Side-chain replacements in an antibody Fv against a Blepharisma glutaredoxin domain

The starting design was an antibody Fv set against a glutaredoxin domain-containing protein from Blepharisma stoltei. Both chains met one target helix, the light chain also reaching nearby strands and a loop. All structures and binding effects here were computed, not measured.

Target: MIKLFLRNFTHSFEQKQMALSLIESNPVIMFSRTTCPYCMQTKSVFKKMEIQPKIIEVDTEKEGDSIKSALKEITNQPTVPNIFIGGIHVGGYDELSEGLTSGSIQKKLKESKVPFKDIQR

Starting design: VH: EVQLVESGGGLVQPGRSLRLSCAASGFTVSDYAMHWVRQAPGKGLEWVSGIRVINGKKGYADSVKGRFTISRDNAKNSLYLQMNSLRAEDTALYYCAKDSGKGGWPNGGMDVWGQGTMVTVSS VL: DIQMTQSPSSVSASVGDRVTITCRATQGIFDFLAWYQQKPGKAPKLLIYAASKLQSGVPSRFSGSGSGTDFTLTISSLQPEDFATYYCQQNLMSPHTFGGGTKVEIK

Folding the sequences together gives this model.
Amino acid sequence: MIKLFLRNFTHSFEQKQMALSLIESNPVIMFSRTTCPYCMQTKSVFKKMEIQPKIIEVDTEKEGDSIKSALKEITNQPTVPNIFIGGIHVGGYDELSEGLTSGSIQKKLKESKVPFKDIQR
Amino acid sequence: EVQLVESGGGLVQPGRSLRLSCAASGFTVSDYAMHWVRQAPGKGLEWVSGIRVINGKKGYADSVKGRFTISRDNAKNSLYLQMNSLRAEDTALYYCAKDSGKGGWPNGGMDVWGQGTMVTVSS
Amino acid sequence: DIQMTQSPSSVSASVGDRVTITCRATQGIFDFLAWYQQKPGKAPKLLIYAASKLQSGVPSRFSGSGSGTDFTLTISSLQPEDFATYYCQQNLMSPHTFGGGTKVEIK
Repeated sequence: MIKLFLRNFTHSFEQKQMALSLIESNPVIMFSRTTCPYCMQTKSVFKKMEIQPKIIEVDTEKEGDSIKSALKEITNQPTVPNIFIGGIHVGGYDELSEGLTSGSIQKKLKESKVPFKDIQR
Repeated sequence: EVQLVESGGGLVQPGRSLRLSCAASGFTVSDYAMHWVRQAPGKGLEWVSGIRVINGKKGYADSVKGRFTISRDNAKNSLYLQMNSLRAEDTALYYCAKDSGKGGWPNGGMDVWGQGTMVTVSS
Repeated sequence: DIQMTQSPSSVSASVGDRVTITCRATQGIFDFLAWYQQKPGKAPKLLIYAASKLQSGVPSRFSGSGSGTDFTLTISSLQPEDFATYYCQQNLMSPHTFGGGTKVEIK
């Protein structure tokens, strides 16, 4: 019991640190599934903006399930796409679209020194 | 032209301190993650320390944690490694390296290296 | 800490040979893997980043593959200037550990 309990604390901490490293190491990162329609739309938006996001396909990656669990804990968002810009949680496709309309996404990109082509919606 | 030039190496006794400097030209040091990597004579590469743009977050190899401190001076466009409580196993050629990631994001790989500065720790 | 194991530690090869070097991580690192070349008395040179992306100015005979824990550097046709020591490095998590190196020598 004590061994299992300590193992679970160590495992959860390591998974959370891995997710944070991904978020903090990439100016634009999206967590995705290869078959998700909103993930495909999000990739299309970034392509139009001439942004090359880091993409983590949680359905094909060895650590994918661990990363999903950590992201749910960090952001309270269990779903993909799960988008971060400049280390700041944006949310999914709807939040990206809303932020492009309001200009909040463009502000985050500028603050993170990410070159982009502006596409107002 | 992008360049990194290390200095401050030398022969020191165990337990002493030494400060390495790395002067950057052709880019702004605060825009990129920066690293120290060492290589003991005849041995492989060992990552020693790194500093990120975001929050100035610093990392250290376990072998140097608590003894070495990485820092940068943006006014002088320079990176530093303060090495305290030096040991014989710290003897190595110390490289300064720039990460390729734009906006200070560290995971593209180290695309520019200096020539190295030699640190010898011996009684 | 994530340990990186390179294999082989050395390889003896002739000009024109295909050379394959492997690198294994003790835990998944996605594609956060770089490859470097180092010649005696010189600083390392970045060859490959993000597991498979070729650094600018690096000849196309170099290629990288893999994801997760198992990675490969391939030199499709060895040239005289390719005799060197090669290192992998993970850069997902601090400390950003290197592999032990693979020395490619002339046969």

Numbering runs sequentially along each chain, not by an antibody scheme. Light-chain F30, F32, L92 and M93 covered a largely nonpolar target patch around M18 and L22, with light-chain D31 paired to target K54. Heavy-chain R52 and K57 formed salt bridges with target E24, heavy-chain D31 formed one with target K113, and heavy-chain W105 rested on target P27. Each step made one replacement in the parent, the best design up to that point.

The first step was heavy-chain N107D, at a CDR-H3 asparagine with no steady target contact. The modelled interaction got weaker. The aspartate found no partner either, and although heavy-chain P106 now touched target K54, the contacts did not explain the loss.

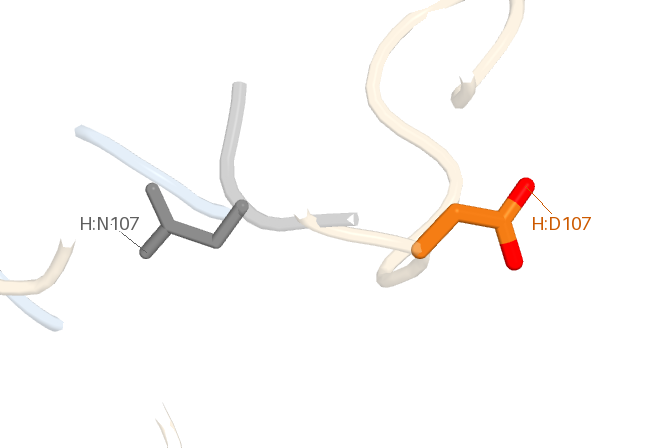
Heavy-chain N107D, with the old binder laid onto the new pose and no target residue near enough to draw; close-ups show the old side chain gray, the new one orange and target residues blue. In every panel, a dashed line is a polar contact in that particular model; only those that persist from model to model count as bonds in the text.

Heavy-chain W105K replaced the CDR-H3 tryptophan lying on target P27. Predicted binding was about the same. The lysine only grazed target P27 and Q52, while heavy-chain P106 met target K54. The ring's limited contact in this parent was apparently dispensable.

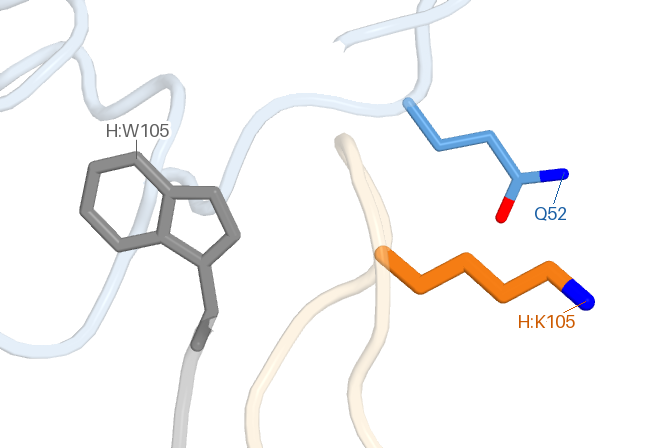
Heavy-chain W105K near target Q52, with the old binder laid onto the new pose.

Heavy-chain D31W changed the CDR-H1 aspartate paired with target K113. This design was predicted to bind worse. The tryptophan lay against the same lysine, but nonpolar contact was probably a poor exchange for a complementary charge at this loop.

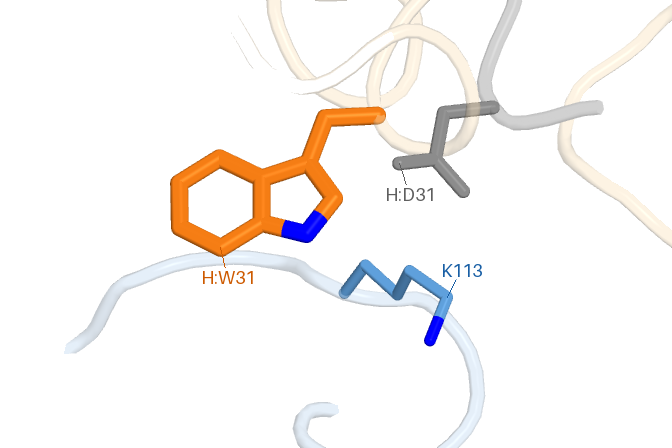
Heavy-chain D31W beside target K113.

Next came heavy-chain K57R in CDR-H2, where the lysine formed a salt bridge with target E24. The modelled interaction hardly changed. Arginine kept the bridge and also leaned on the glutamate, suggesting that either positive side chain could serve. The parent kept its lysine.

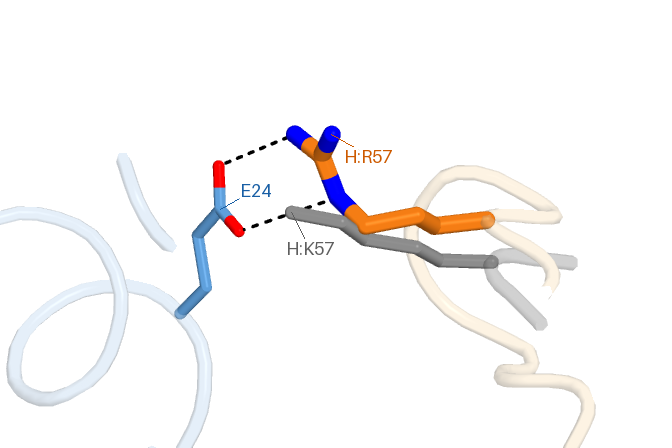
Heavy-chain K57R beside target E24.

Light-chain F30I replaced a CDR-L1 phenylalanine that touched target M18, L22, I56, E61, E63 and I67. It was predicted to strengthen binding and was carried forward. Isoleucine touched only L22, I56 and E61, but hydrogen bonds appeared elsewhere, from heavy-chain W105 to the backbone of target S112 and from the backbone of light-chain L92 to target S21. The smaller side chain may have let the Fv seat better while still covering the nonpolar patch.

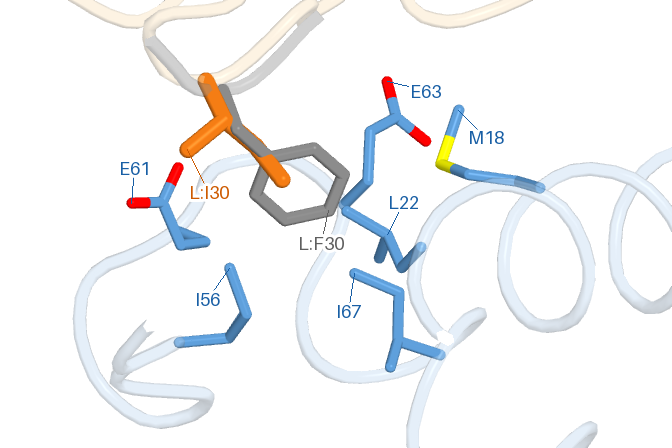
Light-chain F30I among target M18, L22, I56, E61, E63 and I67.

Light-chain D31S altered the neighbouring aspartate, which paired with K54 on a target strand. The modelled interaction weakened. Serine made no lasting contact, and the light-chain L92 hydrogen bond to target S21 also disappeared. The charge pair had probably helped hold the light chain in place.

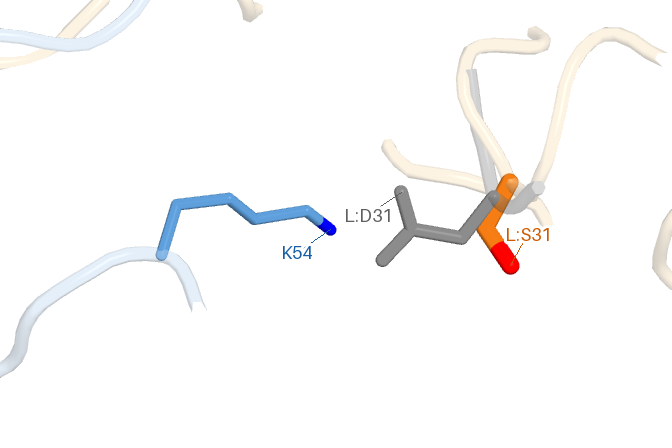
Light-chain D31S beside target K54.

Heavy-chain W105V was made at a tryptophan that by now lay across target E24, S25, N26, P27 and G86 and bonded to the S112 backbone. The design was predicted to bind about as well as the parent, which was retained. Valine had no steady contact, and the pose moved, costing light-chain G28 and L92 their hydrogen bonds. New contacts from heavy-chain R52 and I54 around target E24 and S25 may have compensated.

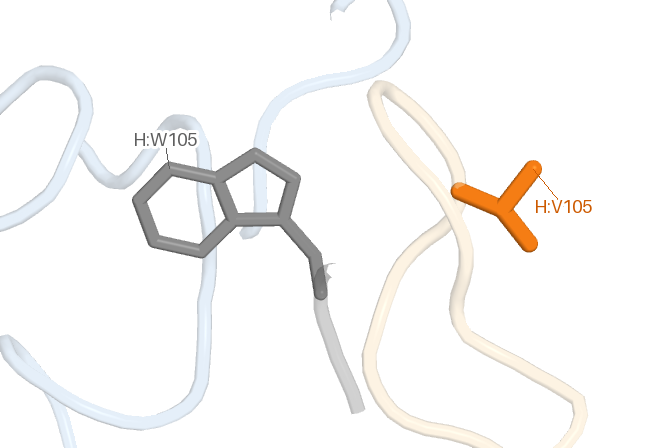
Heavy-chain W105V, with the old binder laid onto the new pose and no target residue within drawing range.

Heavy-chain R52Y replaced the CDR-H2 arginine that hydrogen-bonded to target S21 and paired with E24. Predicted binding got weaker. Tyrosine held neither, the Fv shifted, and heavy-chain W105 left target E24, S25 and N26. A neutral ring evidently could not supply the arginine's combination of charge and hydrogen-bonding geometry.

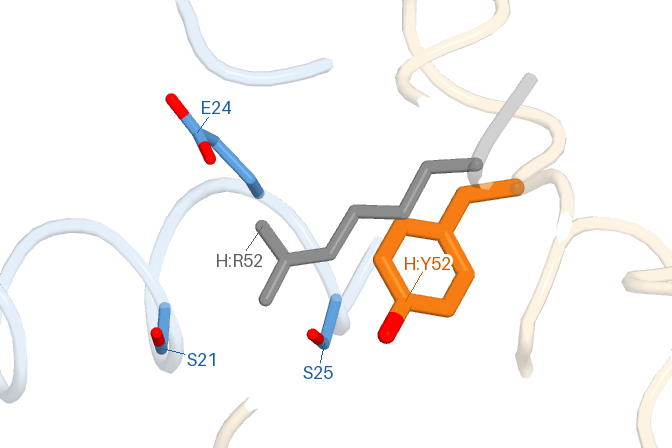
Heavy-chain R52Y near target S21, E24 and S25.

Light-chain F32Y added a hydroxyl to the CDR-L1 ring resting on target L22 and K54. The modelled interaction got stronger, and this design became the parent. Tyrosine kept both contacts and hydrogen-bonded to target N26, in the loop just past the helix. The gain likely came from reaching a polar partner without giving up the ring's packing.

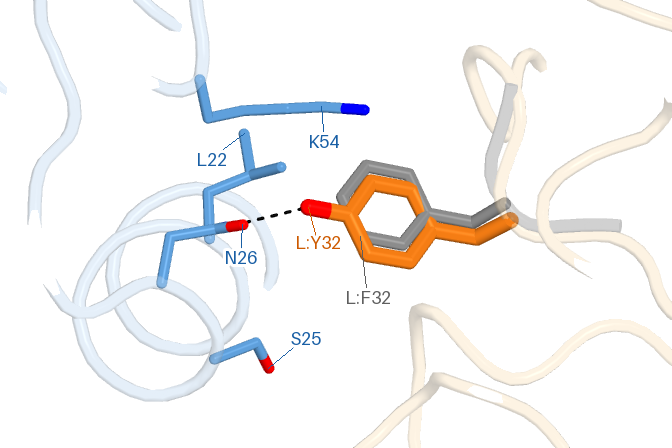
Light-chain F32Y among target L22, S25, N26 and K54.

Heavy-chain W105K was then tried in this parent, where the ring covered target E24 through P27 and G86. It was predicted to weaken binding. Lysine again only brushed target P27 and Q52; the pose moved, heavy-chain P106 left target S25, and light-chain L92 lost its bond to target S21. The tryptophan had more contact to lose than in the starting design, though the earlier tolerance of valine suggested that the cost also depended on the parent and on how the Fv resettled.

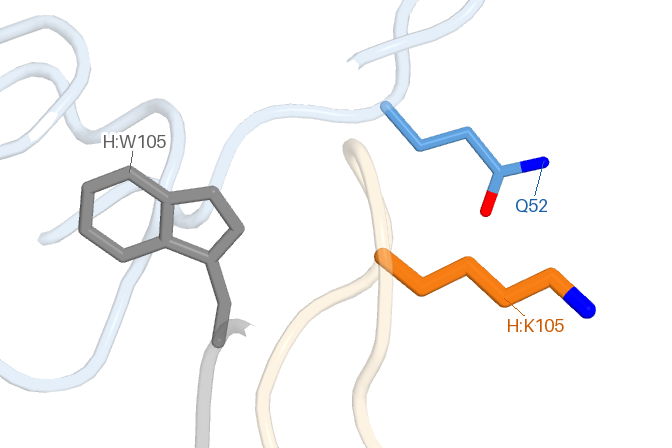
Heavy-chain W105K in the later parent, near target Q52, with the old binder laid onto the new pose.

Heavy-chain G103I put a branched side chain on a CDR-H3 glycine that had no steady target contact. The result was predicted to bind worse. Isoleucine reached target P27, K113 and V114, but heavy-chain W105 came off target E24, S25 and N26 as heavy-chain I54 moved in. The added bulk seemed to displace existing packing more than supplement it.

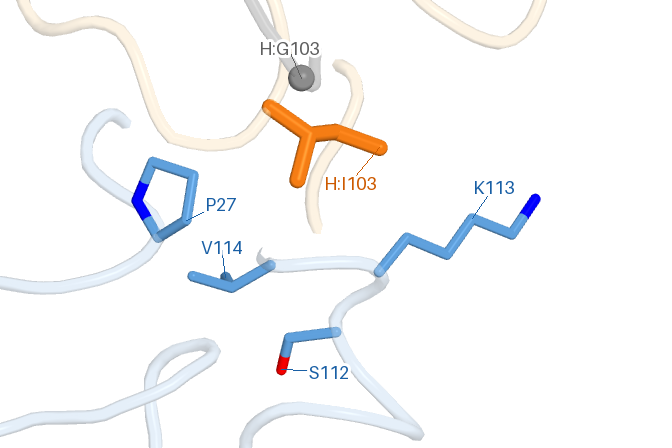
Heavy-chain G103I near target P27, S112, K113 and V114, with the old binder laid onto the new pose.

Light-chain G28P changed the CDR-L1 glycine whose backbone hydrogen-bonded to E63 in a target loop. The modelled interaction became much weaker. Proline touched E63 without that bond, and in the altered pose heavy-chain W105 lost target E24, N26 and P27. Proline has no backbone NH and restricts loop shape, and either property could have unseated the Fv.

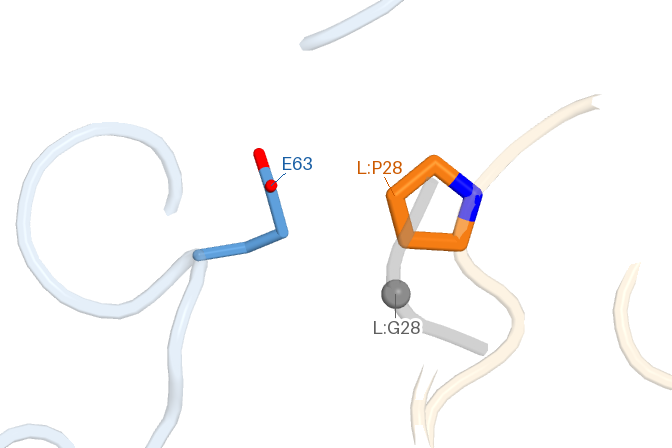
Light-chain G28P beside target E63.

Heavy-chain R52K exchanged the arginine paired with target E24 for the other strongly basic residue. Predicted binding fell sharply. Lysine still made the salt bridge, yet the pose changed and heavy-chain W105 left target E24, S25 and N26. Together with the tyrosine result, this suggested that charge alone was insufficient and that arginine's reach and flat guanidinium group helped set the orientation.

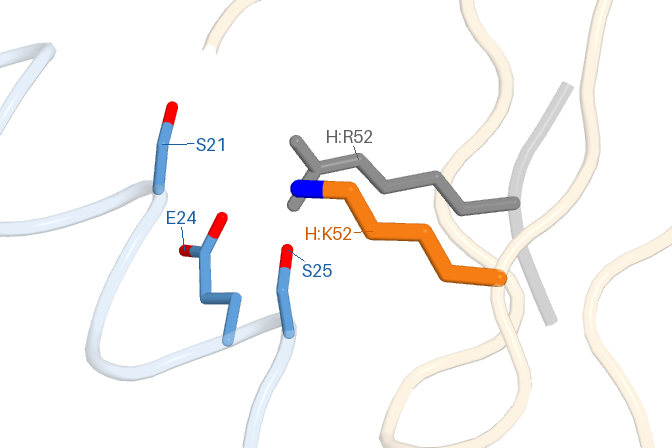
Heavy-chain R52K near target S21, E24 and S25.

Heavy-chain N107D was revisited, with the asparagine now hydrogen-bonded to target S25. The design was predicted to bind far worse. Aspartate again had no steady partner, the Fv moved, and heavy-chain W105 lost target E24, S25 and N26. The lost bond may have deepened the penalty, but could not explain the first step; in both parents a negative charge may have disturbed CDR-H3.

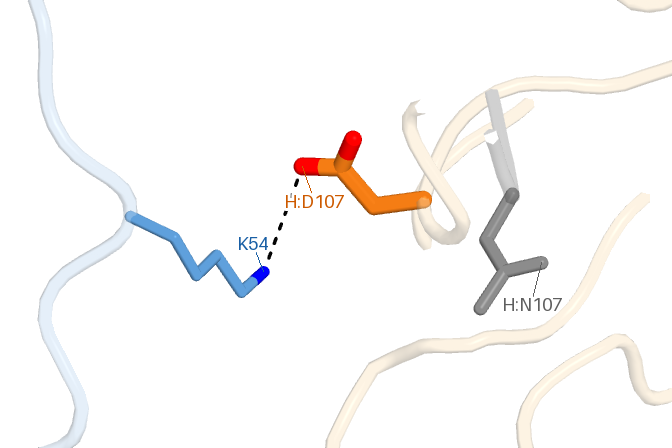
Heavy-chain N107D in the later parent, near target K54, with the old binder laid onto the new pose.

Heavy-chain S100N replaced a CDR-H3 serine with no lasting hold on the target. The modelled interaction strengthened, and the replacement was kept. Asparagine made no steady target contact either, so the contacts offered no explanation; an effect on the loop's own shape was one possibility.

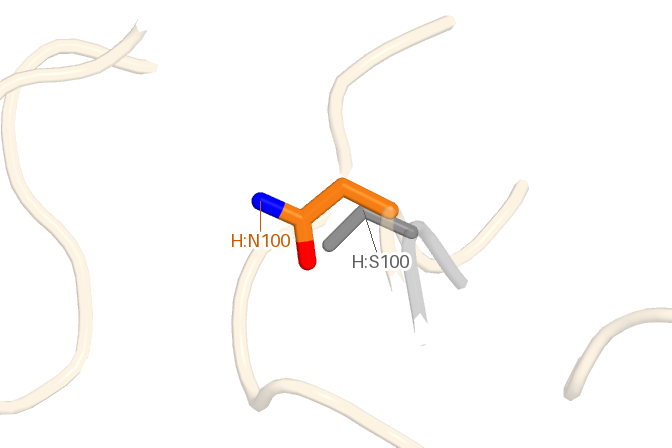
Heavy-chain S100N, with no target residue close enough to draw.

Heavy-chain P106Y changed the CDR-H3 proline lying against target S25. The replacement was predicted to weaken binding. Tyrosine still touched S25, but the adjacent heavy-chain W105 lost its hydrogen bond to the target S112 backbone. The rigid proline had probably helped position that tryptophan.

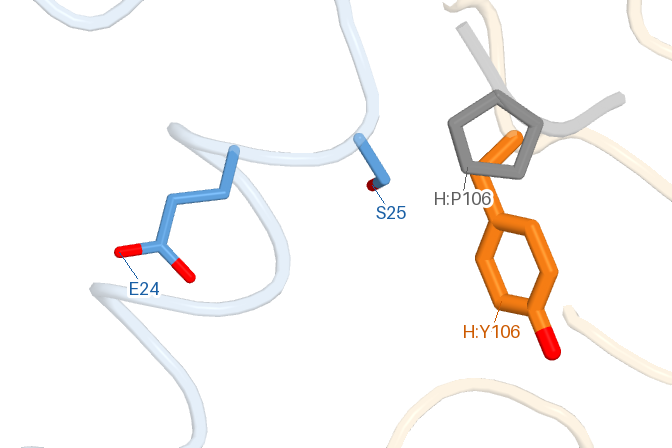
Heavy-chain P106Y near target E24 and S25.

The best design overall carried light-chain F30I and F32Y and heavy-chain S100N. It was predicted to bind far better than the start, with a confidently modelled interface. That interface included hydrogen bonds from heavy-chain N55 to target E24 and from light-chain framework T69 to target K62, but no longer the heavy-chain D31 salt bridge.

Final design: VH: EVQLVESGGGLVQPGRSLRLSCAASGFTVSDYAMHWVRQAPGKGLEWVSGIRVINGKKGYADSVKGRFTISRDNAKNSLYLQMNSLRAEDTALYYCAKDNGKGGWPNGGMDVWGQGTMVTVSS VL: DIQMTQSPSSVSASVGDRVTITCRATQGIIDYLAWYQQKPGKAPKLLIYAASKLQSGVPSRFSGSGSGTDFTLTISSLQPEDFATYYCQQNLMSPHTFGGGTKVEIK

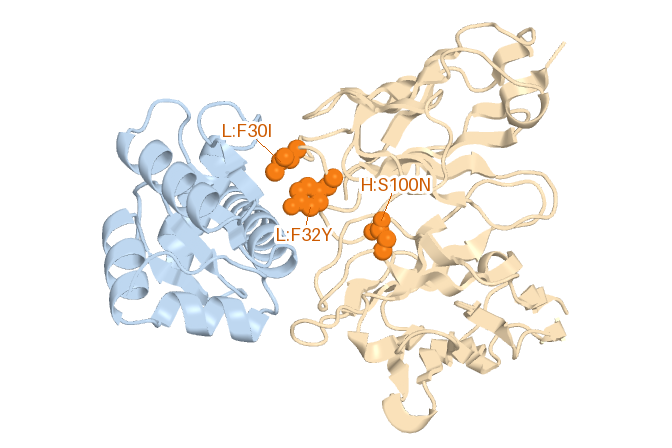
The whole final complex, with the target pale blue, the binder pale orange and side chains that differ from the start as orange spheres.

Against this target, the predictions favored nonpolar cover of the patch around M18, L22 and I56, with polar partners at its edges. In the light chain that meant a compact isoleucine at 30, tyrosine at 32 to reach target N26, aspartate at 31 for target K54, and glycine at 28 for a backbone bond to target E63. Light-chain L92 and M93 also lay on the helix but were not varied. In the heavy chain, target E24 was best served by arginine at 52 and either lysine or arginine at 57. CDR-H3 did best with N100, G103, P106 and N107, while W105 covered the end of the helix and was replaceable only in some settings.

The predictions disfavored proline at light-chain 28, loss of the charge at position 31 of either chain, lysine or tyrosine at heavy-chain 52, bulk at heavy-chain 103 or 106, and aspartate at heavy-chain 107. A new local contact was generally not favored when it came at the expense of the way the rest of the Fv sat.